# Designing a minibinder for an S-protein homolog

The target is an S-protein homolog from Lamiales: MKTLTQNLLLTIALLLTMLITSDANGTLQLADKETVVVKNDIPGENITIHCYSSEDDLGMHTLSYAASFTWNFHMNIGWSTKFYCDLITKHGSGNYGVFDKRLEEQCDDYCLWLI

The starting binder has 88 residues: QFIEPRKASEEELKDLRYVEKMKEMLEIFMEILEKAIEEEEDEEEKEMLRKVLELMEEKFEKYKDSTDKEELRRAFQELVDEMLEIAN

The predicted pose of the binder on its target:
């Protein structure tokens, strides 16, 4: 016979297995948290990024292939929060808007950029 | 050649949400185990719970910054397999 502890662990293992086999998460978003991910998708090359908003400077980051830089924030009242990234690659450099109200409406709380 | 950022596809966004949900659920289970450890009086049962919590903490720390769906699926399957060995 199994103890209550064994039953708890077996139940959690079952729930984890169901989560692993699920192809879709629920879309439960209880907070107005926004996430932006910038990922280096250039094989064999490092990139340097510098992301910021009017309120925050997220610093310089060097990303190897497939590495990413992720940050979270809450939208300002009036929906004015914007983020930009300076990108430096072997092939060029530039400045790109990576988050604003228009983009939030399209990416639904998770904005992933592939470089 | 100039490289321009591109926005993630709907499929990529779906995978990111799935990955984040997996991490959230693992945190919830760790909290459940912490509470169960506090309430359990039998030392053998407590040790069983502690071993599982340590496994969960190890996986969480190793993969908390991962956005790779298949990597996390493998990690969680390993966790399940190890949990079943402990609970047996």
């Amino acid at each position: 016979m199994k103890t209550l502890t064994q039953n708890l662990l077996l139940t959690i293992a079952l729930l984890l297995t169901m989560l692993i086999t699920s192809d879709a998460n629920g879309t439960l978003q209880l907070a107005d948290k926004e996430t932006v991910v910038v990922k280096n998708d250039i094989p064999g090359e490092n990139i340097t990024i510098h992301c910021y908003s009017s309120e925050d400077d997220l610093g310089m980051h060097t990303l190897s292939y497939a590495a990413s830089f992720t940050w979270n924030f809450h939208m300002n009242i009036g929906w004015s929060t914007k983020f930009y990234c300076d990108l430096i690659t072997k092939h060029g450099s530039g400045n790109y808007g990576v988050f604003d109200k228009r983009l939030e409406e399209q990416c639904d709380d998770y904005c992933l950029w592939l470089i | 050649q100039f490289i321009e950022p591109r926005k993630a596809s709907e499929e990529e966004l779906k995978d990111l949400r799935y990955v984040e949900k997996m991490k959230e659920m693992l945190e919830i289970f760790m909290e459940i185990l912490e509470k169960a450890i506090e309430e359990e009086e039998d030392e053998e049962e407590k040790e069983m719970l502690r071993k599982v919590l340590e496994l969960m903490e190890e996986k969480f720390e190793k993969y908390k910054d991962s956005t790779d769906k298949e990597e996390l699926r493998r990690a969680f399957q390993e966790l399940v397999d190890e949990m079943l060995e402990i609970a047996n």

The site has two main parts. The binder's N-terminal loop runs along the target strand carrying Y110 to I115, while its three helices gather around the target's hydrophobic N-terminal helix, from T5 to I20. All structures and binding outcomes here are computed rather than measured. Each variant is made from the current lead, initially the starting binder, and compared with it.

## The helical face and the strand

What happens with Q1Y, M22F and M83F? Binder Q1 grazes target H91, M22 in helix 1 rests on target L19, and M83 in helix 3 meets target L9, I12 and A13.

The variant underperforms in silico and is dropped. It yields no reliable model of the complex, so contacts cannot explain why.

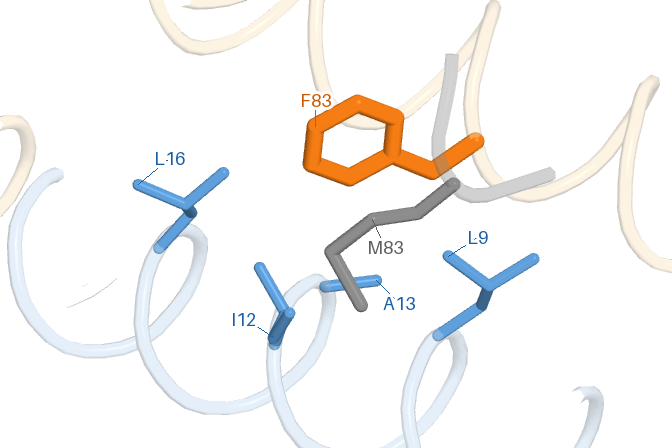
M83F is shown near target L9, I12, A13 and L16, with the old side chain gray, the new one orange and target residues blue. The close-ups each come from a single predicted structure, whose polar contacts are dashed; the text goes by what most predictions agree on, which may be fewer bonds.

How does K7L fare, replacing a loop lysine that hydrogen-bonds to target Q106?

Predicted binding is improved, and this becomes the current lead. The leucine nestles against target C107, C111 and W113. Covering that nonpolar patch is probably worth more than an exposed hydrogen bond.

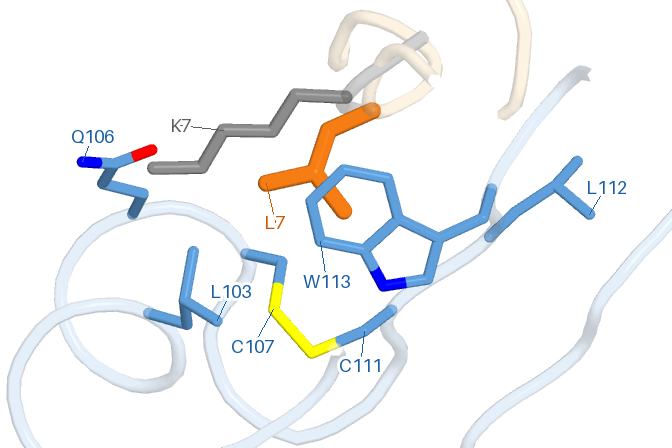
K7L is shown with target Q106, C107, C111 and W113.

What about P5F, Y18F and E45D together? Binder P5, in the loop, sits on target Y96, W113 and I115. Y18 in helix 1 hydrogen-bonds to the backbone of target L19 and I20, and E45 in helix 2 to target T3 and T5.

The calculation disfavors the trio. Binder F5 reaches target V98, but positions 18 and 45 lose their hydrogen bonds, as does binder I3 with target Y96. No single mutation can be blamed from this variant.

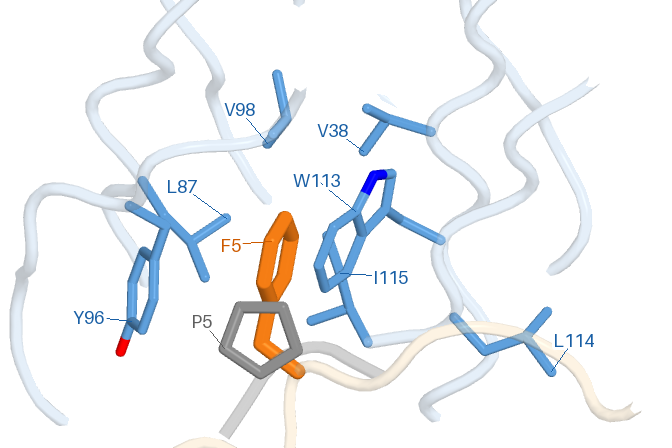
P5F is shown with target Y96, V98, W113 and I115.

What do I3K and L13R do? Binder I3 lies against target L87, T89, G92, S93 and Y96, while L13 in helix 1 touches target Y110 and L112.

This pair outperforms the current lead by a wide margin in silico and replaces it. Binder K3 has no lasting contact, whereas R13 keeps the leucine's partners and hydrogen-bonds to the backbone of target Q106 and C107. Arginine's nonpolar stem and polar tip plausibly suit this spot, though neither mutation is tested alone.

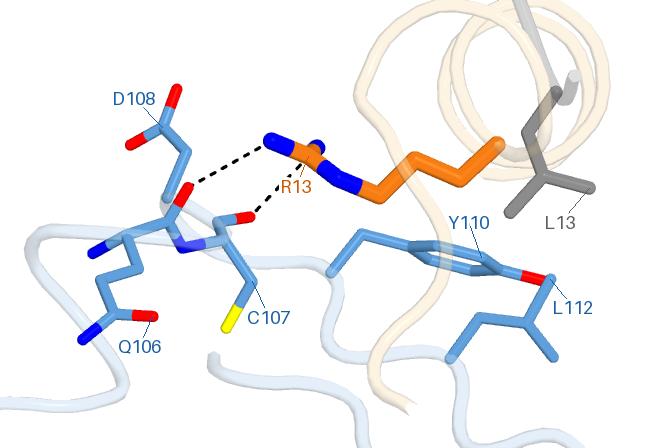
L13R is shown with target Q106, C107, Y110 and L112.

How does P5F behave alone, where the proline now contacts target L87, Y96, W113 and I115?

Predicted binding is reduced, so proline stays. Phenylalanine keeps those partners and adds target V98, but binder F2 and E4 lose contact with target H91 and Y96, respectively. Proline's compact, rigid ring may hold the neighboring loop in place.

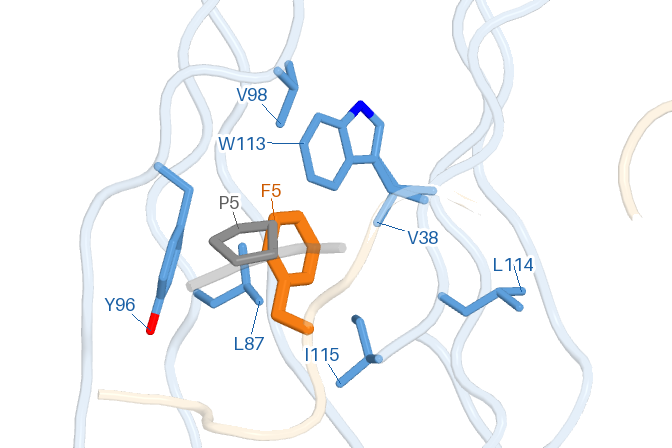
P5F is shown with target L87, Y96, V98, W113 and I115.

And if P5F, Y18F and E45D are combined on this lead? Binder P5 sits as before, Y18 bonds to the backbone of target L19 and I20, and E45 bonds to target T3.

The combination underperforms in silico. The same loop contacts disappear, along with the hydrogen bonds from positions 18 and 45. Given its effect alone, P5F probably contributes.

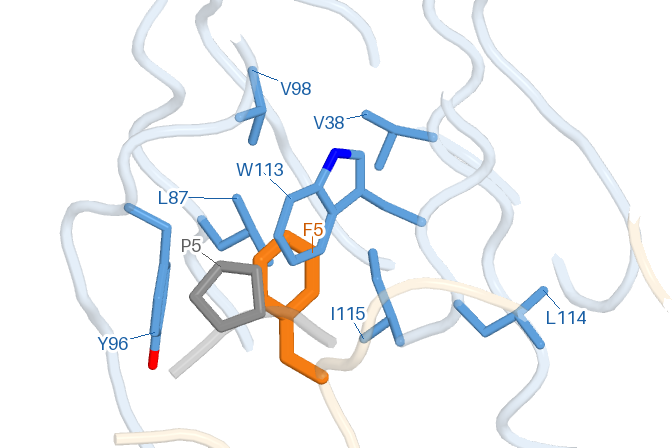
P5F is shown among target V38, L87, Y96, V98 and W113.

What follows from E10H and R17H in helix 1? Binder E10 skims target N25, while R17 lies on target Y110 and forms salt bridges with target D108 and D109.

Predicted binding is essentially unchanged, and the lead stands. Binder H10 finds no steady partner. Binder H17 retains target Y110 and hydrogen-bonds to target D109, perhaps offsetting the lost salt bridges.

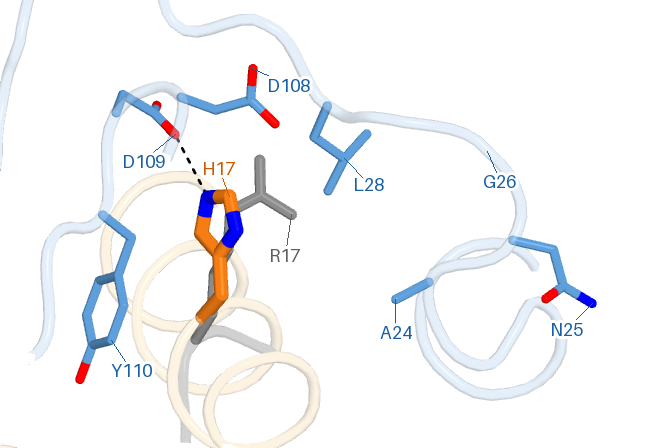
R17H is shown with target D108, D109 and Y110.

How do P5Y and V80I fare? The proline occupies its pocket by target Y96 and W113, and V80 in helix 3 touches target L16.

The calculation strongly disfavors them. Binder I80 adds target T17 and I20, but Y5 loses target L87, and binder R73 no longer rests on target I20. An aromatic ring at position 5 may again unsettle the loop, though V80I could share the blame.

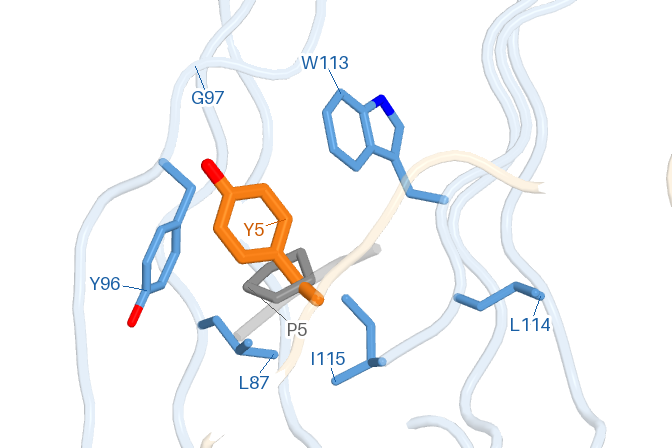
P5Y is shown with target L87, Y96, W113 and I115.

## The edges of the interface

What is the effect of E20A, M48K and R73K, one in each helix? Binder E20 touches target Y110, M48 meets target Q6 and L9, and R73 hydrogen-bonds to the backbone of target I20 and S22.

The variant is favored by the calculation and becomes the current lead. Binder A20 and K48 make only glancing contact, while K73 stays against target I20 and forms a salt bridge with target D23. That pairing may help, as may removing a negative charge near the target's acidic D108 and D109, but the effects cannot be separated.

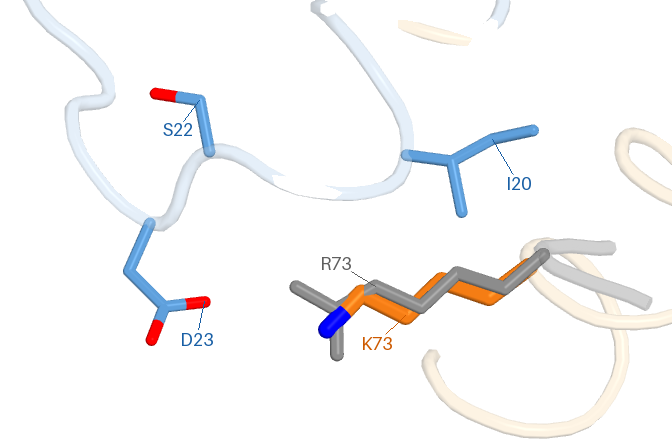
R73K is shown with target I20, S22 and D23.

What about F2H, R6E and L33F? In the loop, binder F2 covers target T89, H91, G92 and Y96, and R6 pairs backbone to backbone with target L114. L33 in helix 1 touches target I12.

Predicted binding is reduced. Binder E6 preserves the backbone bond and F33 adds target L8 and L9, but H2 makes no stable contact and binder L49 loses target L9. Lost aromatic packing, crowding or the charge reversal could each matter.

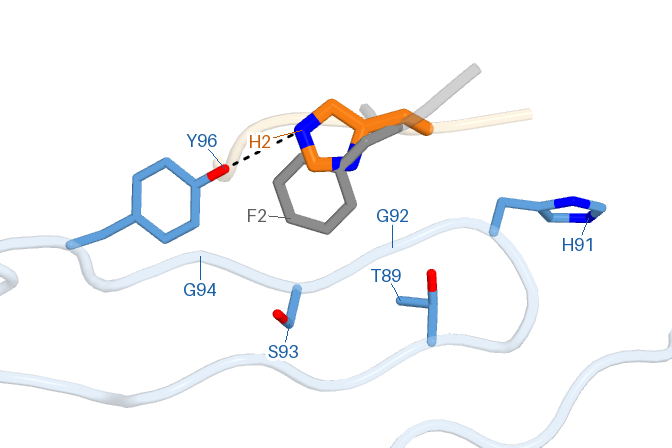
F2H is shown with target T89, H91, G92 and Y96.

How do A36M, E45R and N88Q perform near the target's N terminus? Binder A36 and N88 brush target L8 and Q6, respectively, and E45 hydrogen-bonds to target T3.

They underperform in silico. Binder M36 settles on target L8 and Q88 remains peripheral, while R45 loses the hydrogen bond. Binder I32 and L33 also lose their hold on target L8 and I12, suggesting that the new packing displaces the old.

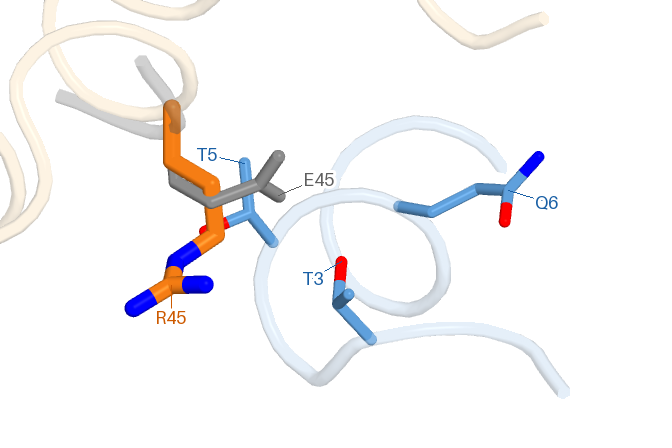
E45R is shown with target T3, T5 and Q6.

## Side chains along the binder's helices

What do L16Y and Y18F do in helix 1? Binder L16 leans on target Y110, and Y18 touches target N25 and bonds to the backbone of target L19.

The calculation has no clear preference, so neither is kept. Binder Y16 gains target L112 and a hydrogen bond to target K39, while F18 has no steady contact. The changes may cancel, or both may matter little.

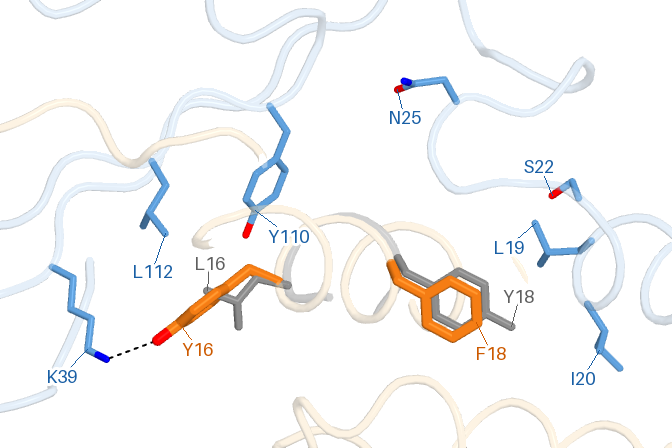
L16Y and Y18F are shown with target L19, N25, K39, Y110 and L112.

What if Y18F is paired with E45D, altering side chains that hydrogen-bond to target L19 and T3, respectively?

Predicted binding stays about level, and the lead is retained. Binder F18, lacking the hydroxyl, only brushes the target, while D45 still bonds to target T3. This points toward P5F as the liability in the earlier trios, although the lead has since changed.

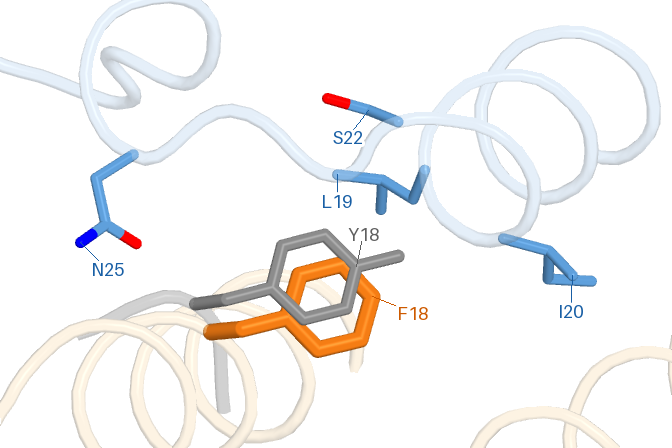
Y18F is shown with target L19, I20, S22 and N25.

How does E45D fare alone, shortening the glutamate that contacts target T3 and T5?

It roughly matches the current lead in silico and is not adopted. Aspartate keeps the bond to target T3 and the contact with T5, so either acid seems adequate.

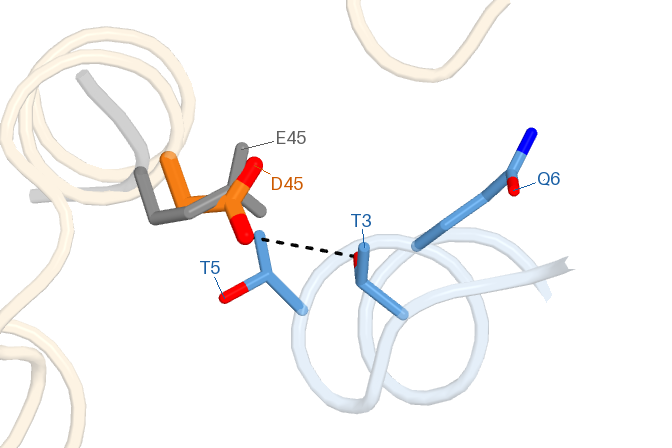
E45D is shown with target T3, T5 and Q6.

What about L16Y with M22L? Binder L16 rests on target Y110, while M22 now has no consistent partner.

Predicted binding is about the same, and neither carries forward. The tyrosine again reaches target K39 and L112, and the new leucine meets target L19. These extra contacts apparently add little.

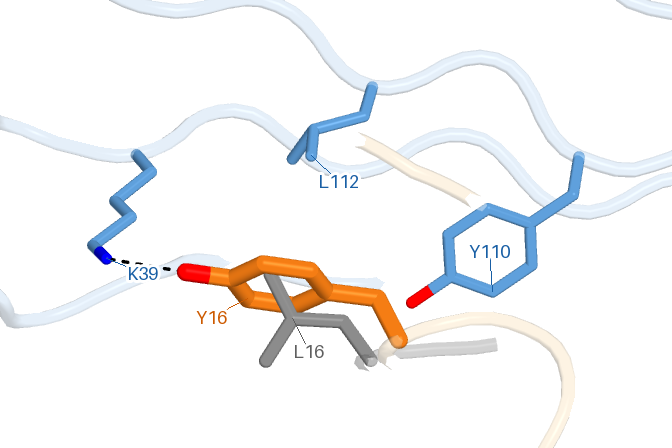
L16Y is shown with target K39, Y110 and L112.

What does V80A do, trimming the helix 3 valine that touches target L16?

The calculation rates it about equal, so valine stays. Alanine contacts target A13 and L16, and binder A87 gains target L10, suggesting that the helices can adjust around a smaller side chain.

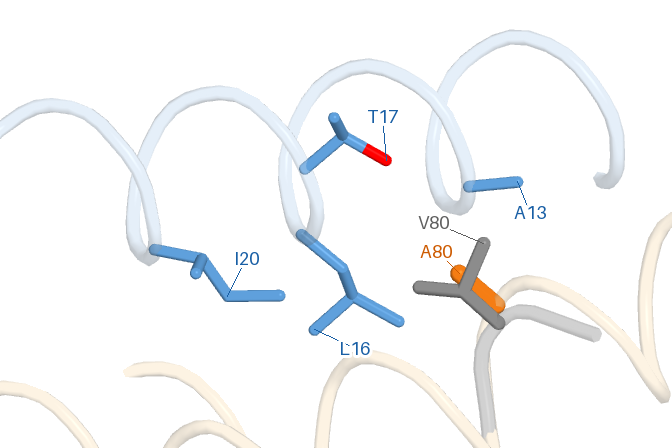
V80A is shown with target A13, L16, T17 and I20.

## The whole interface

The best design carries I3K, K7L, L13R, E20A, M48K and R73K. It far outperforms the starting binder in silico, and its interface is modelled with confidence.

Its sequence is: QFKEPRLASEEERKDLRYVAKMKEMLEIFMEILEKAIEEEEDEEEKEKLRKVLELMEEKFEKYKDSTDKEELKRAFQELVDEMLEIAN

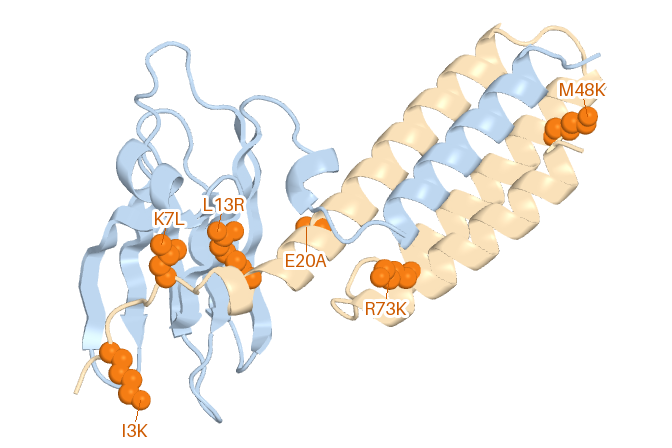
The final complex is shown with the target pale blue, the binder pale orange and side chains that differ from the start as orange spheres.

Along the target's strands, the predictions favor a binder loop with proline at 5, leucine at 7 against target W113, and backbone pairing through positions 6 and 8. Phenylalanine at 2 and arginine at 13 also appear useful, on the evidence of combined mutations.

Around the target's helix, they favor a hydrophobic face built from binder M25, F29, L33, L49, F76 and M83, edged by an acid at 45 near target T3 and, tentatively, lysine at 73 near target D23. Binder positions 16, 17 and 18 tolerate some change, and 80 accepts alanine. The predictions argue against aromatic rings at position 5 and, less certainly, against bulkier side chains within the helical face.